Side-chain swaps in a minibinder against Nesoprosopis ejaculatory bulb-specific protein 3-like

The site on ejaculatory bulb-specific protein 3-like, from Nesoprosopis, posed a problem of mixed chemistry. Its mostly helical surface set hydrophobic side chains among amides and arginines, so a binder had to cover the nonpolar groups without leaving the polar ones buried and unpaired.

Target sequence: MRCYIVLLTLSLLACTYAQDRYSDRYDNIDILSILGNEQQRNEYYNCLMGMGPCVTEAQNYFKGIFPEMITTNCRKCTPRQNVYLFMVQNWYQRNQPERWTALVNRMNSIQQQSQPSGT

Starting minibinder, 72 residues: MNLEELLSEESRKMLKKIIKKILTMPDFVDDKEEKDEAIKEAIKILLKTDDEELVDAYFDFMVEEVEEELNQ

Folding the sequences together gives this model.
Amino acid sequence: MRCYIVLLTLSLLACTYAQDRYSDRYDNIDILSILGNEQQRNEYYNCLMGMGPCVTEAQNYFKGIFPEMITTNCRKCTPRQNVYLFMVQNWYQRNQPERWTALVNRMNSIQQQSQPSGT
Amino acid sequence: MNLEELLSEESRKMLKKIIKKILTMPDFVDDKEEKDEAIKEAIKILLKTDDEELVDAYFDFMVEEVEEELNQ
């Protein structure tokens, strides 16, 4: 979708029809500390899988967007969120690949149930 | 400044993998500025810094090295 900018009025310069991105409100998490700490890492994993509670606002937020993040190859991610997903995927593929496969399968299943024909 | 010593060898290898993915993925971001921003965000995370002068210096250091590797 394109926006037309009228030179005599500059009030439309903030037109957002080009892209829609996830909120960056929780782009302050310490992803490396989470991945490096078994308890914090498992707390996030269990939250995303629905196997345990989501104990922080950040966990609740990322649980809500993670199915779409995975199934769209992070199309709506902020630059920092793209890096988060890469670091998480890299850690799990190197250290616990079966858990990564299970997570991806769960996310695909959730997204299919929520959107009957598309992502 | 000893840029090479700012990250462990393991962290530098991870950063190189991130940079290679960003630079070679046609669908990641089709805008050079957004690719550069994503690389700089990775540097901020790994160095645990918001010092933009340091991030810019490290960006130049690492991207030059990765681009040489991709051209071999």
């Amino acid at each position: 979708m394109r926006c037309y900018i009228v030179l005599l009025t500059l009030s439309l310069l903030a037109c957002t029809y080009a892209q829609d991105r996830y909120s960056d409100r929780y782009d302050n998490i310490d992803i490396l500390s989470i991945l490096g700490n078994e308890q914090q890492r498992n707390e996030y994993y269990n939250c995303l899988m629905g196997m345990g509670p989501c104990v922080t606002e950040a966990q609740n937020y990322f649980k809500g967007i993670f199915p779409e993040m995975i199934t769209t190859n992070c199309r709506k991610c902020t630059p920092r969120q793209n890096v988060y997903l890469f670091m998480v995927q890299n850690w799990y593929q190197r250290n616990q690949p079966e858990r990564w496969t299970a997570l991806v399968n769960r996310m695909n299943s959730i997204q299919q149930q929520s959107q009957p024909s598309g992502t | 400044m000893n840029l090479e010593e700012l990250l462990s060898e393991e962290s530098r290898k991870m950063l190189k993998k991130i940079i290679k993915k960003i630079l070679t993925m046609p669908d990641f971001v089709d805008d050079k500025e957004e690719k550069d921003e994503a690389i700089k965000e990775a540097i901020k995370i790994l160095l645990k810094t918001d010092d933009e002068e340091l991030v810019d210096a490290y960006f130049d250091f690492m991207v030059e090295e990765v681009e040489e590797e991709l051209n071999q």

Nothing was measured at the bench: the structures were predicted, and each effect was judged by how the same model rated the interface.

At the start, the binder's first helix lay against target Phe86 and Met87. Its second helix covered target Pro79, Val83 and their neighbours, and formed salt bridges to target Arg21 and Arg80. Each trial was built on and compared with the best design so far, called the reference. All swaps were in the binder.

Trial 1. Ile18 to Val shortened a side chain that rested on target Phe86 and Met87, and Phe28 to Tyr added a hydroxyl to a loop residue touching target Asn82. The model rated the variant less likely to bind, and the reference stood. No reliable complex emerged. Lost hydrophobic contact or an awkward hydroxyl could have been responsible.

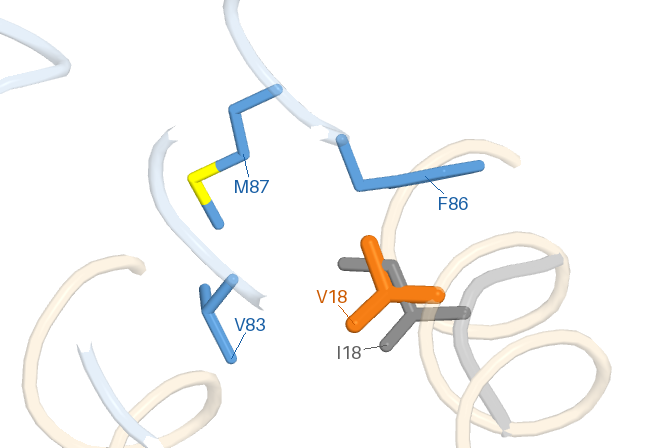
Ile18 to Val, with the old side chain in gray, the new one in orange, and target Val83, Phe86 and Met87 in blue. The close-ups each come from a single predicted structure, whose polar contacts are dashed; the text counts only contacts that most of the models share.

Trial 2. Lys17 to Glu reversed a charge that lay against target Phe86 and near Arg94. Ile45 to Leu reshaped a residue seated among target Leu32, Arg80, Val83, Tyr84 and Met87. Binding became far less likely, by the model, and both swaps were dropped. The binder could not be placed with confidence. Since an acid should suit a nearby arginine, suspicion fell on the altered branching at position 45, though it was not tested alone.

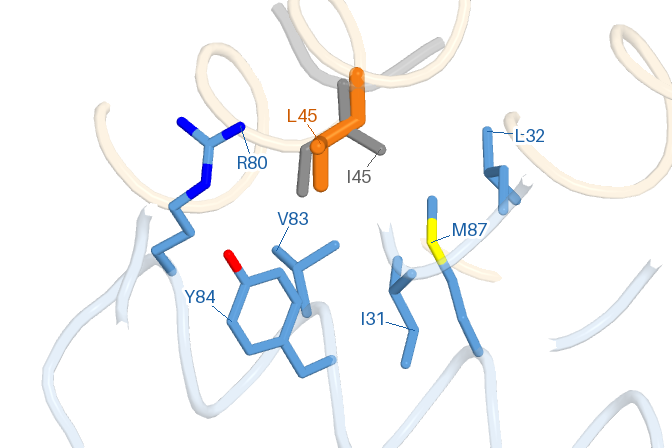
Ile45 to Leu among target Ile31, Leu32, Arg80, Val83, Tyr84 and Met87.

Trial 3. The swaps were Lys17 to Arg, Lys21 to Met and Leu46 to Glu. Both lysines had touched target Phe86, and the leucine had touched target Met87. The model found this design far less likely to bind, and it was discarded. Its placement was uncertain. A carboxylate against methionine was a plausible cost, and Arg17 would have kept a positive charge near target Arg94.

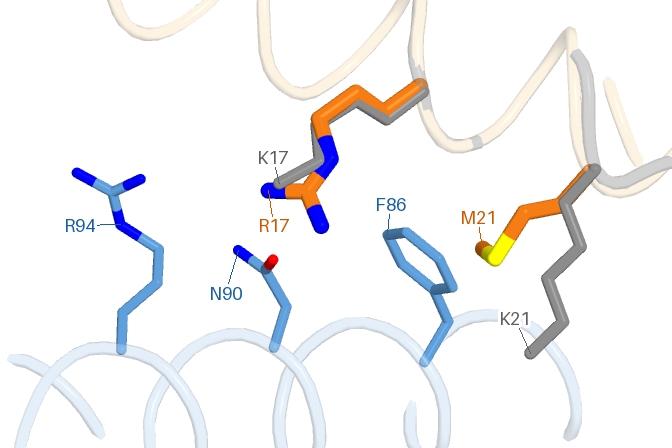
Lys17 to Arg and Lys21 to Met, overlaid on the reference pose near target Phe86, Asn90 and Arg94.

Trial 4. Lys21 to Leu, Phe28 to Leu and Glu37 to Phe changed residues that met target Phe86, Asn82 and Pro79, respectively. The result was far less likely to bind, by the model, and was set aside. With no dependable structure, the cause stayed open, but making the face more hydrophobic had evidently not been enough.

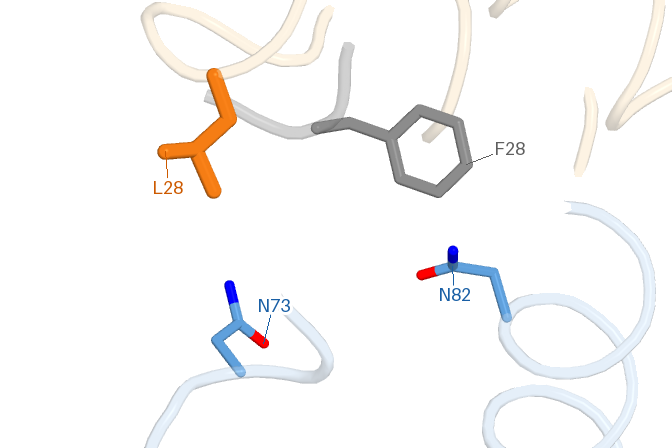
Phe28 to Leu, overlaid on the reference pose beside target Asn73 and Asn82.

Trial 5. Lys21 to Ile altered a contact with target Phe86, while Ala42 to Gly removed the methyl group that touched target Val83. The predicted chance of binding fell steeply, so the starting design remained the reference. The model settled on no clear arrangement. Glycine might have both left a gap and loosened the second helix, although Ile21 could have shared the blame.

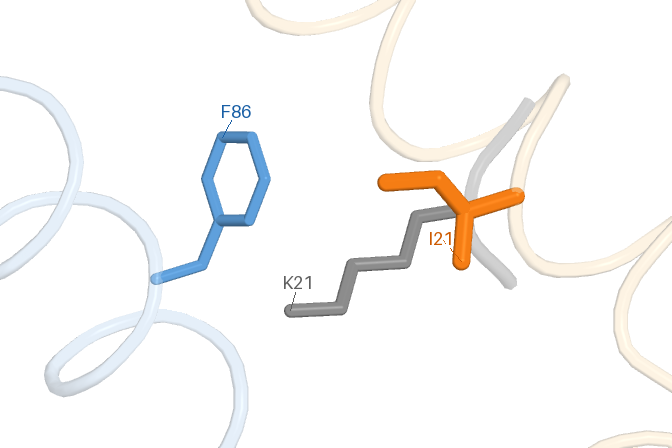
Lys21 to Ile, overlaid on the reference pose next to target Phe86.

Trial 6. Lys17 to Asp, Asp31 to Ser and Ala38 to Asn were made together. Lys17 had sat on target Phe86 near Arg94, Asp31 had made no lasting contact from the loop, and Ala38 had touched target Pro79. By the model, the variant was more likely to bind, and it became the reference. Asp17 formed a salt bridge with target Arg94 and a hydrogen bond with Asn90, while Asn38 lay against target Asn82 and hydrogen-bonded to it. Binder Ile22 also reached target Phe86, and binder Glu41 reached target Pro79. Relieved repulsion and better polar pairing probably helped, but no single swap could be credited.

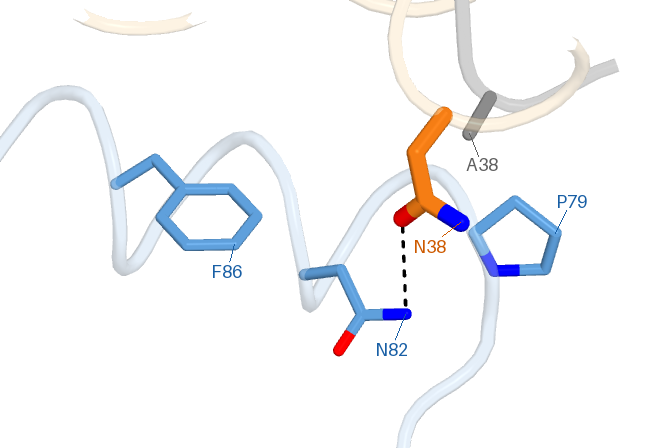
Ala38 to Asn with target Pro79, Asn82 and Phe86.

Trial 7. Lys21 to Met was paired with Leu46 to Met. In the new reference, Lys21 touched target Phe86 and hydrogen-bonded to Gln89, and Leu46 touched target Leu32 and Met87. The model judged binding more likely, and both swaps were carried forward. Met21 rested on target Phe86 and Gln89, Met46 kept the leucine's partners, and binder Met14 gained contact with target Leu32. Flexible, uncharged methionines may have fitted this surface more closely. Met21 had also appeared in trial 3, which suggested that the loss there came from its companions or the earlier background.

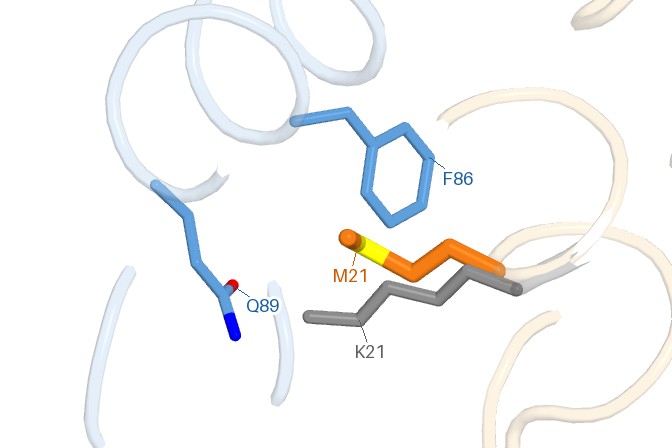
Lys21 to Met beside target Phe86 and Gln89.

Trial 8. Met21 to Arg and Ile22 to Lys put positive charges at two positions touching target Phe86, the first of which also touched Gln89. This pair left the design far less likely to bind in the model's view, and neither was kept. Arg21 held target Phe86 but not Gln89, Lys22 only grazed target Asn82, and binder Met25 lost target Phe86. The hydrophobic cover over that ring appeared to have thinned.

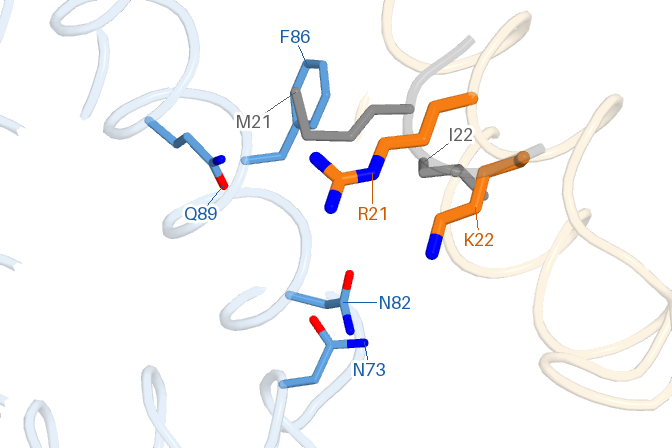
Met21 to Arg and Ile22 to Lys with target Asn73, Asn82, Phe86 and Gln89.

Trial 9. Ser11 to Asp changed a first-helix residue with no steady partner, Met21 to Ile changed the contact with target Phe86 and Gln89, and Phe28 to Pro replaced a ring then touching target Asn82 and Phe86. Binding was predicted to be much less likely, and the reference held. Neither Asp11 nor Pro28 engaged the target, and Ile21 reached only Phe86. The missing aromatic ring and the shorter reach at position 21 were both credible causes.

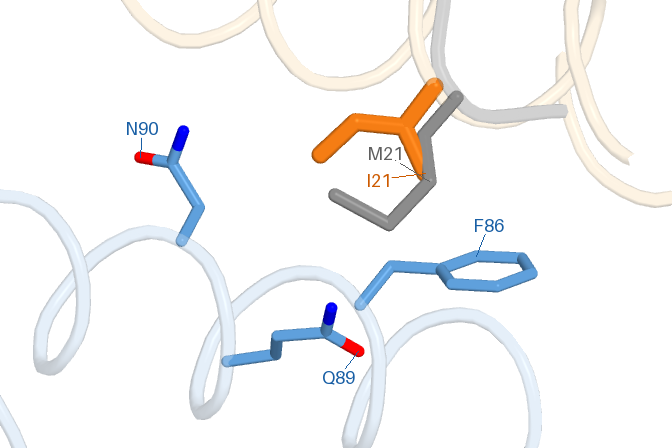
Met21 to Ile near target Phe86, Gln89 and Asn90.

Trial 10. Met21 to Asn placed a short amide where methionine had spanned target Phe86 and Gln89, and Asp27 to Trp enlarged a loop residue that brushed target Asn73. The model made this variant far less likely to bind, so it was dropped. Trp27 did settle against target Asn73, but Asn21 kept only Phe86. Binder Asn38 also lost its packing against target Asn82, as did binder Glu41 against target Val83. The added loop contact apparently could not offset looser packing along both helices.

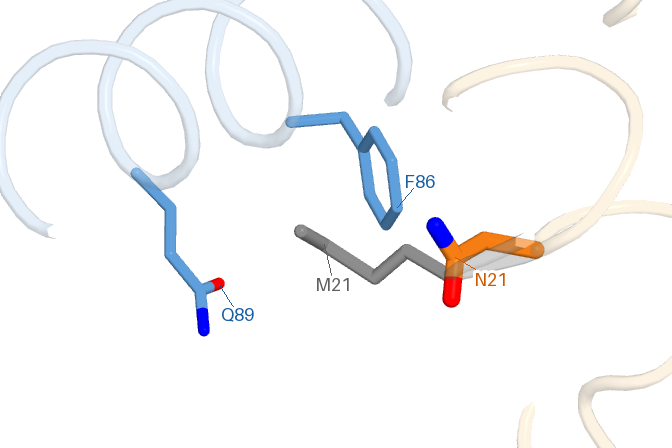
Met21 to Asn alongside target Phe86 and Gln89.

Trial 11. Asp17 to Lys restored the original residue where aspartate hydrogen-bonded to target Asn90, and Met21 to Gln put a polar chain of similar length at the contact with target Phe86 and Gln89. The design came out far less likely to bind, by the model, and was not retained. Lys17 touched target Asn90 without the hydrogen bond, Gln21 met only target Phe86, and binder Met25 slipped off that ring. Either the lost polar pairing or the weaker hydrophobic cover could have mattered.

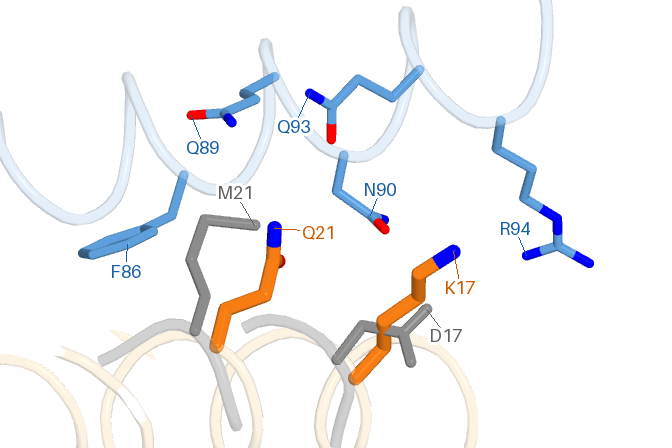
Met21 to Gln and Asp17 to Lys with target Phe86, Gln89, Asn90, Gln93 and Arg94.

Trial 12. Glu37 to Leu and Glu41 to Tyr replaced two acids on the second helix. Both had touched target Pro79, and Glu41 had also met Val83 and formed the salt bridge to Arg80. The modelled likelihood of binding dropped sharply, leaving the reference unchanged. No trustworthy pose was available to inspect, but removing the partner of target Arg80 was a reasonable explanation.

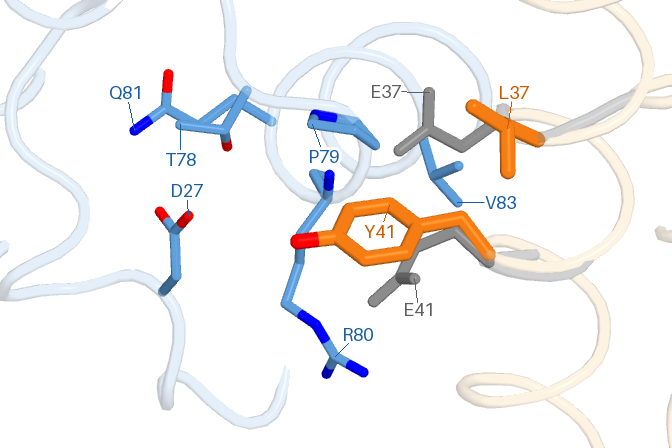
Glu41 to Tyr and Glu37 to Leu, overlaid on the reference pose near target Pro79, Arg80 and Val83.

Trial 13. Asn38 to Arg replaced the hydrogen-bond partner of target Asn82, and Ile45 to Tyr replaced the residue nestled among target Leu32, Arg80, Val83, Tyr84 and Met87. According to the model, binding was far less likely, and the swaps were discarded. The binder found no convincing position. Both larger side chains may have crowded places that the smaller ones had fitted.

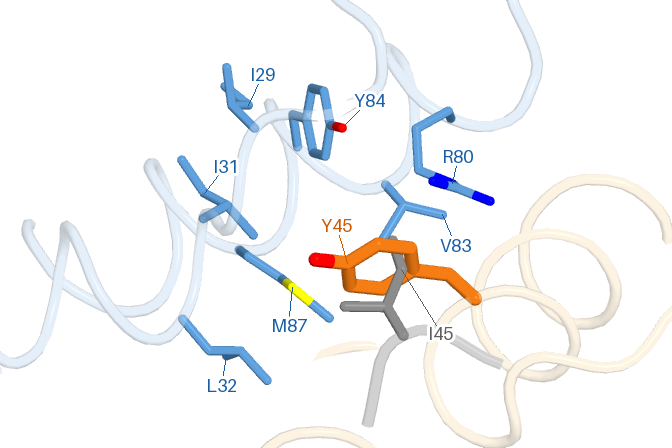
Ile45 to Tyr among target Leu32, Arg80, Val83, Tyr84 and Met87.

Trial 14. Asp27 to Leu, Phe28 to Trp and Glu37 to Tyr came together. Asp27 had grazed target Asn73, Phe28 had lain on target Asn82 and Phe86, and Glu37 had touched target Pro79. The model considered the variant much less likely to bind, and the reference stayed. The complex was too uncertain for its contacts to explain why.

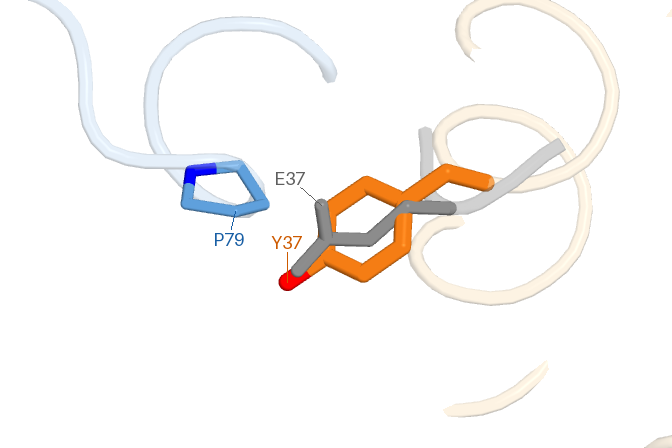
Glu37 to Tyr next to target Pro79.

Trial 15. The swaps were Met14 to Ile, Asp17 to Ala and Met46 to Leu. Both methionines had rested on target Leu32 and Met87, and Asp17 had hydrogen-bonded to target Asn90. Far less likely to bind by the model, this design was also set aside. Leu46 kept both partners, but Ile14 only brushed target Arg94, Ala17 scarcely reached target Asn90, and binder Met25 lost target Phe86. The damage seemed to lie along the first helix, even though binder Lys13 no longer sat close to the like charge of target Arg94.

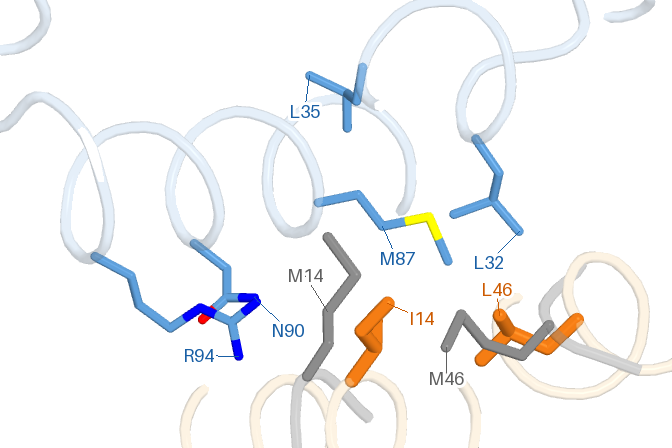
Met46 to Leu and Met14 to Ile with target Leu32, Leu35, Met87, Asn90 and Arg94.

Trial 16. Asp30 to Leu changed a loop residue that had no steady contact with the target. The model rated the variant more likely to bind, and it became the reference. Leu30 lay against target Phe86, and neighbouring binder Val29 gained contact with target Asn73. Because the swap was made alone, the gain belonged to it, probably through extending the hydrophobic cover of Phe86.

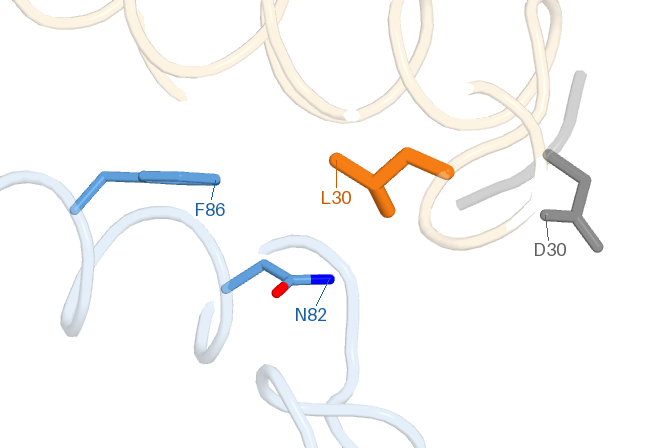
Asp30 to Leu near target Asn82 and Phe86.

The design from trial 16 was the best overall, with a confidently modelled interface and a far greater predicted likelihood of binding than the start. It carried Lys17 to Asp, Lys21 to Met, Asp30 to Leu, Asp31 to Ser, Ala38 to Asn and Leu46 to Met.

Final sequence: MNLEELLSEESRKMLKDIIKMILTMPDFVLSKEEKDENIKEAIKIMLKTDDEELVDAYFDFMVEEVEEELNQ

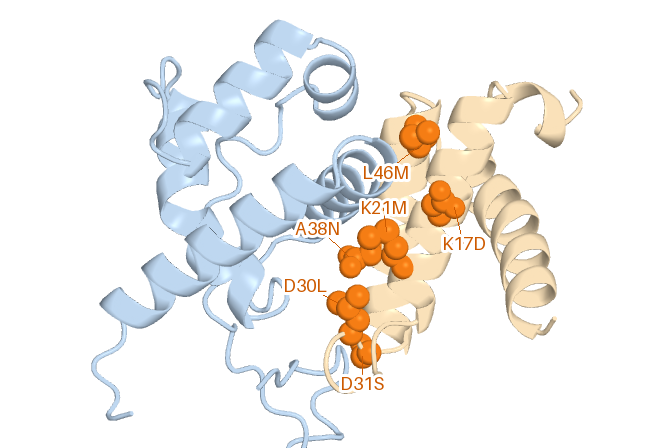
The whole final complex, with the target in pale blue, the binder in pale orange, and side chains that differ from the start as orange spheres.

The predictions favored nonpolar cover around target Phe86, supplied by binder Ile18, Met21, Ile22, Met25 and Leu30. Methionine at position 21 also reached target Gln89, which Arg, Ile, Asn and Gln did not, though each was tried alongside other swaps. The adjoining patch around target Leu32, Val83 and Met87 was served by binder Met14, the small Ala42, the branched Ile45 and Met46.

At the rim, the predictions favored complementary polar groups: binder Glu34 and Glu41 opposite target Arg21 and Arg80, and binder Asn38 beside target Asn82. Binder Glu37 stayed against target Pro79. Aspartate at position 17 was also retained, although its polar contacts did not persist in the final model. The changes to avoid, all inferred from combined swaps, were charges at hydrophobic positions such as 22 and 46, trimming at 18 or 42, reshaping at 14 or 45, and bulky replacements for the polar residues at 37, 38 and 41.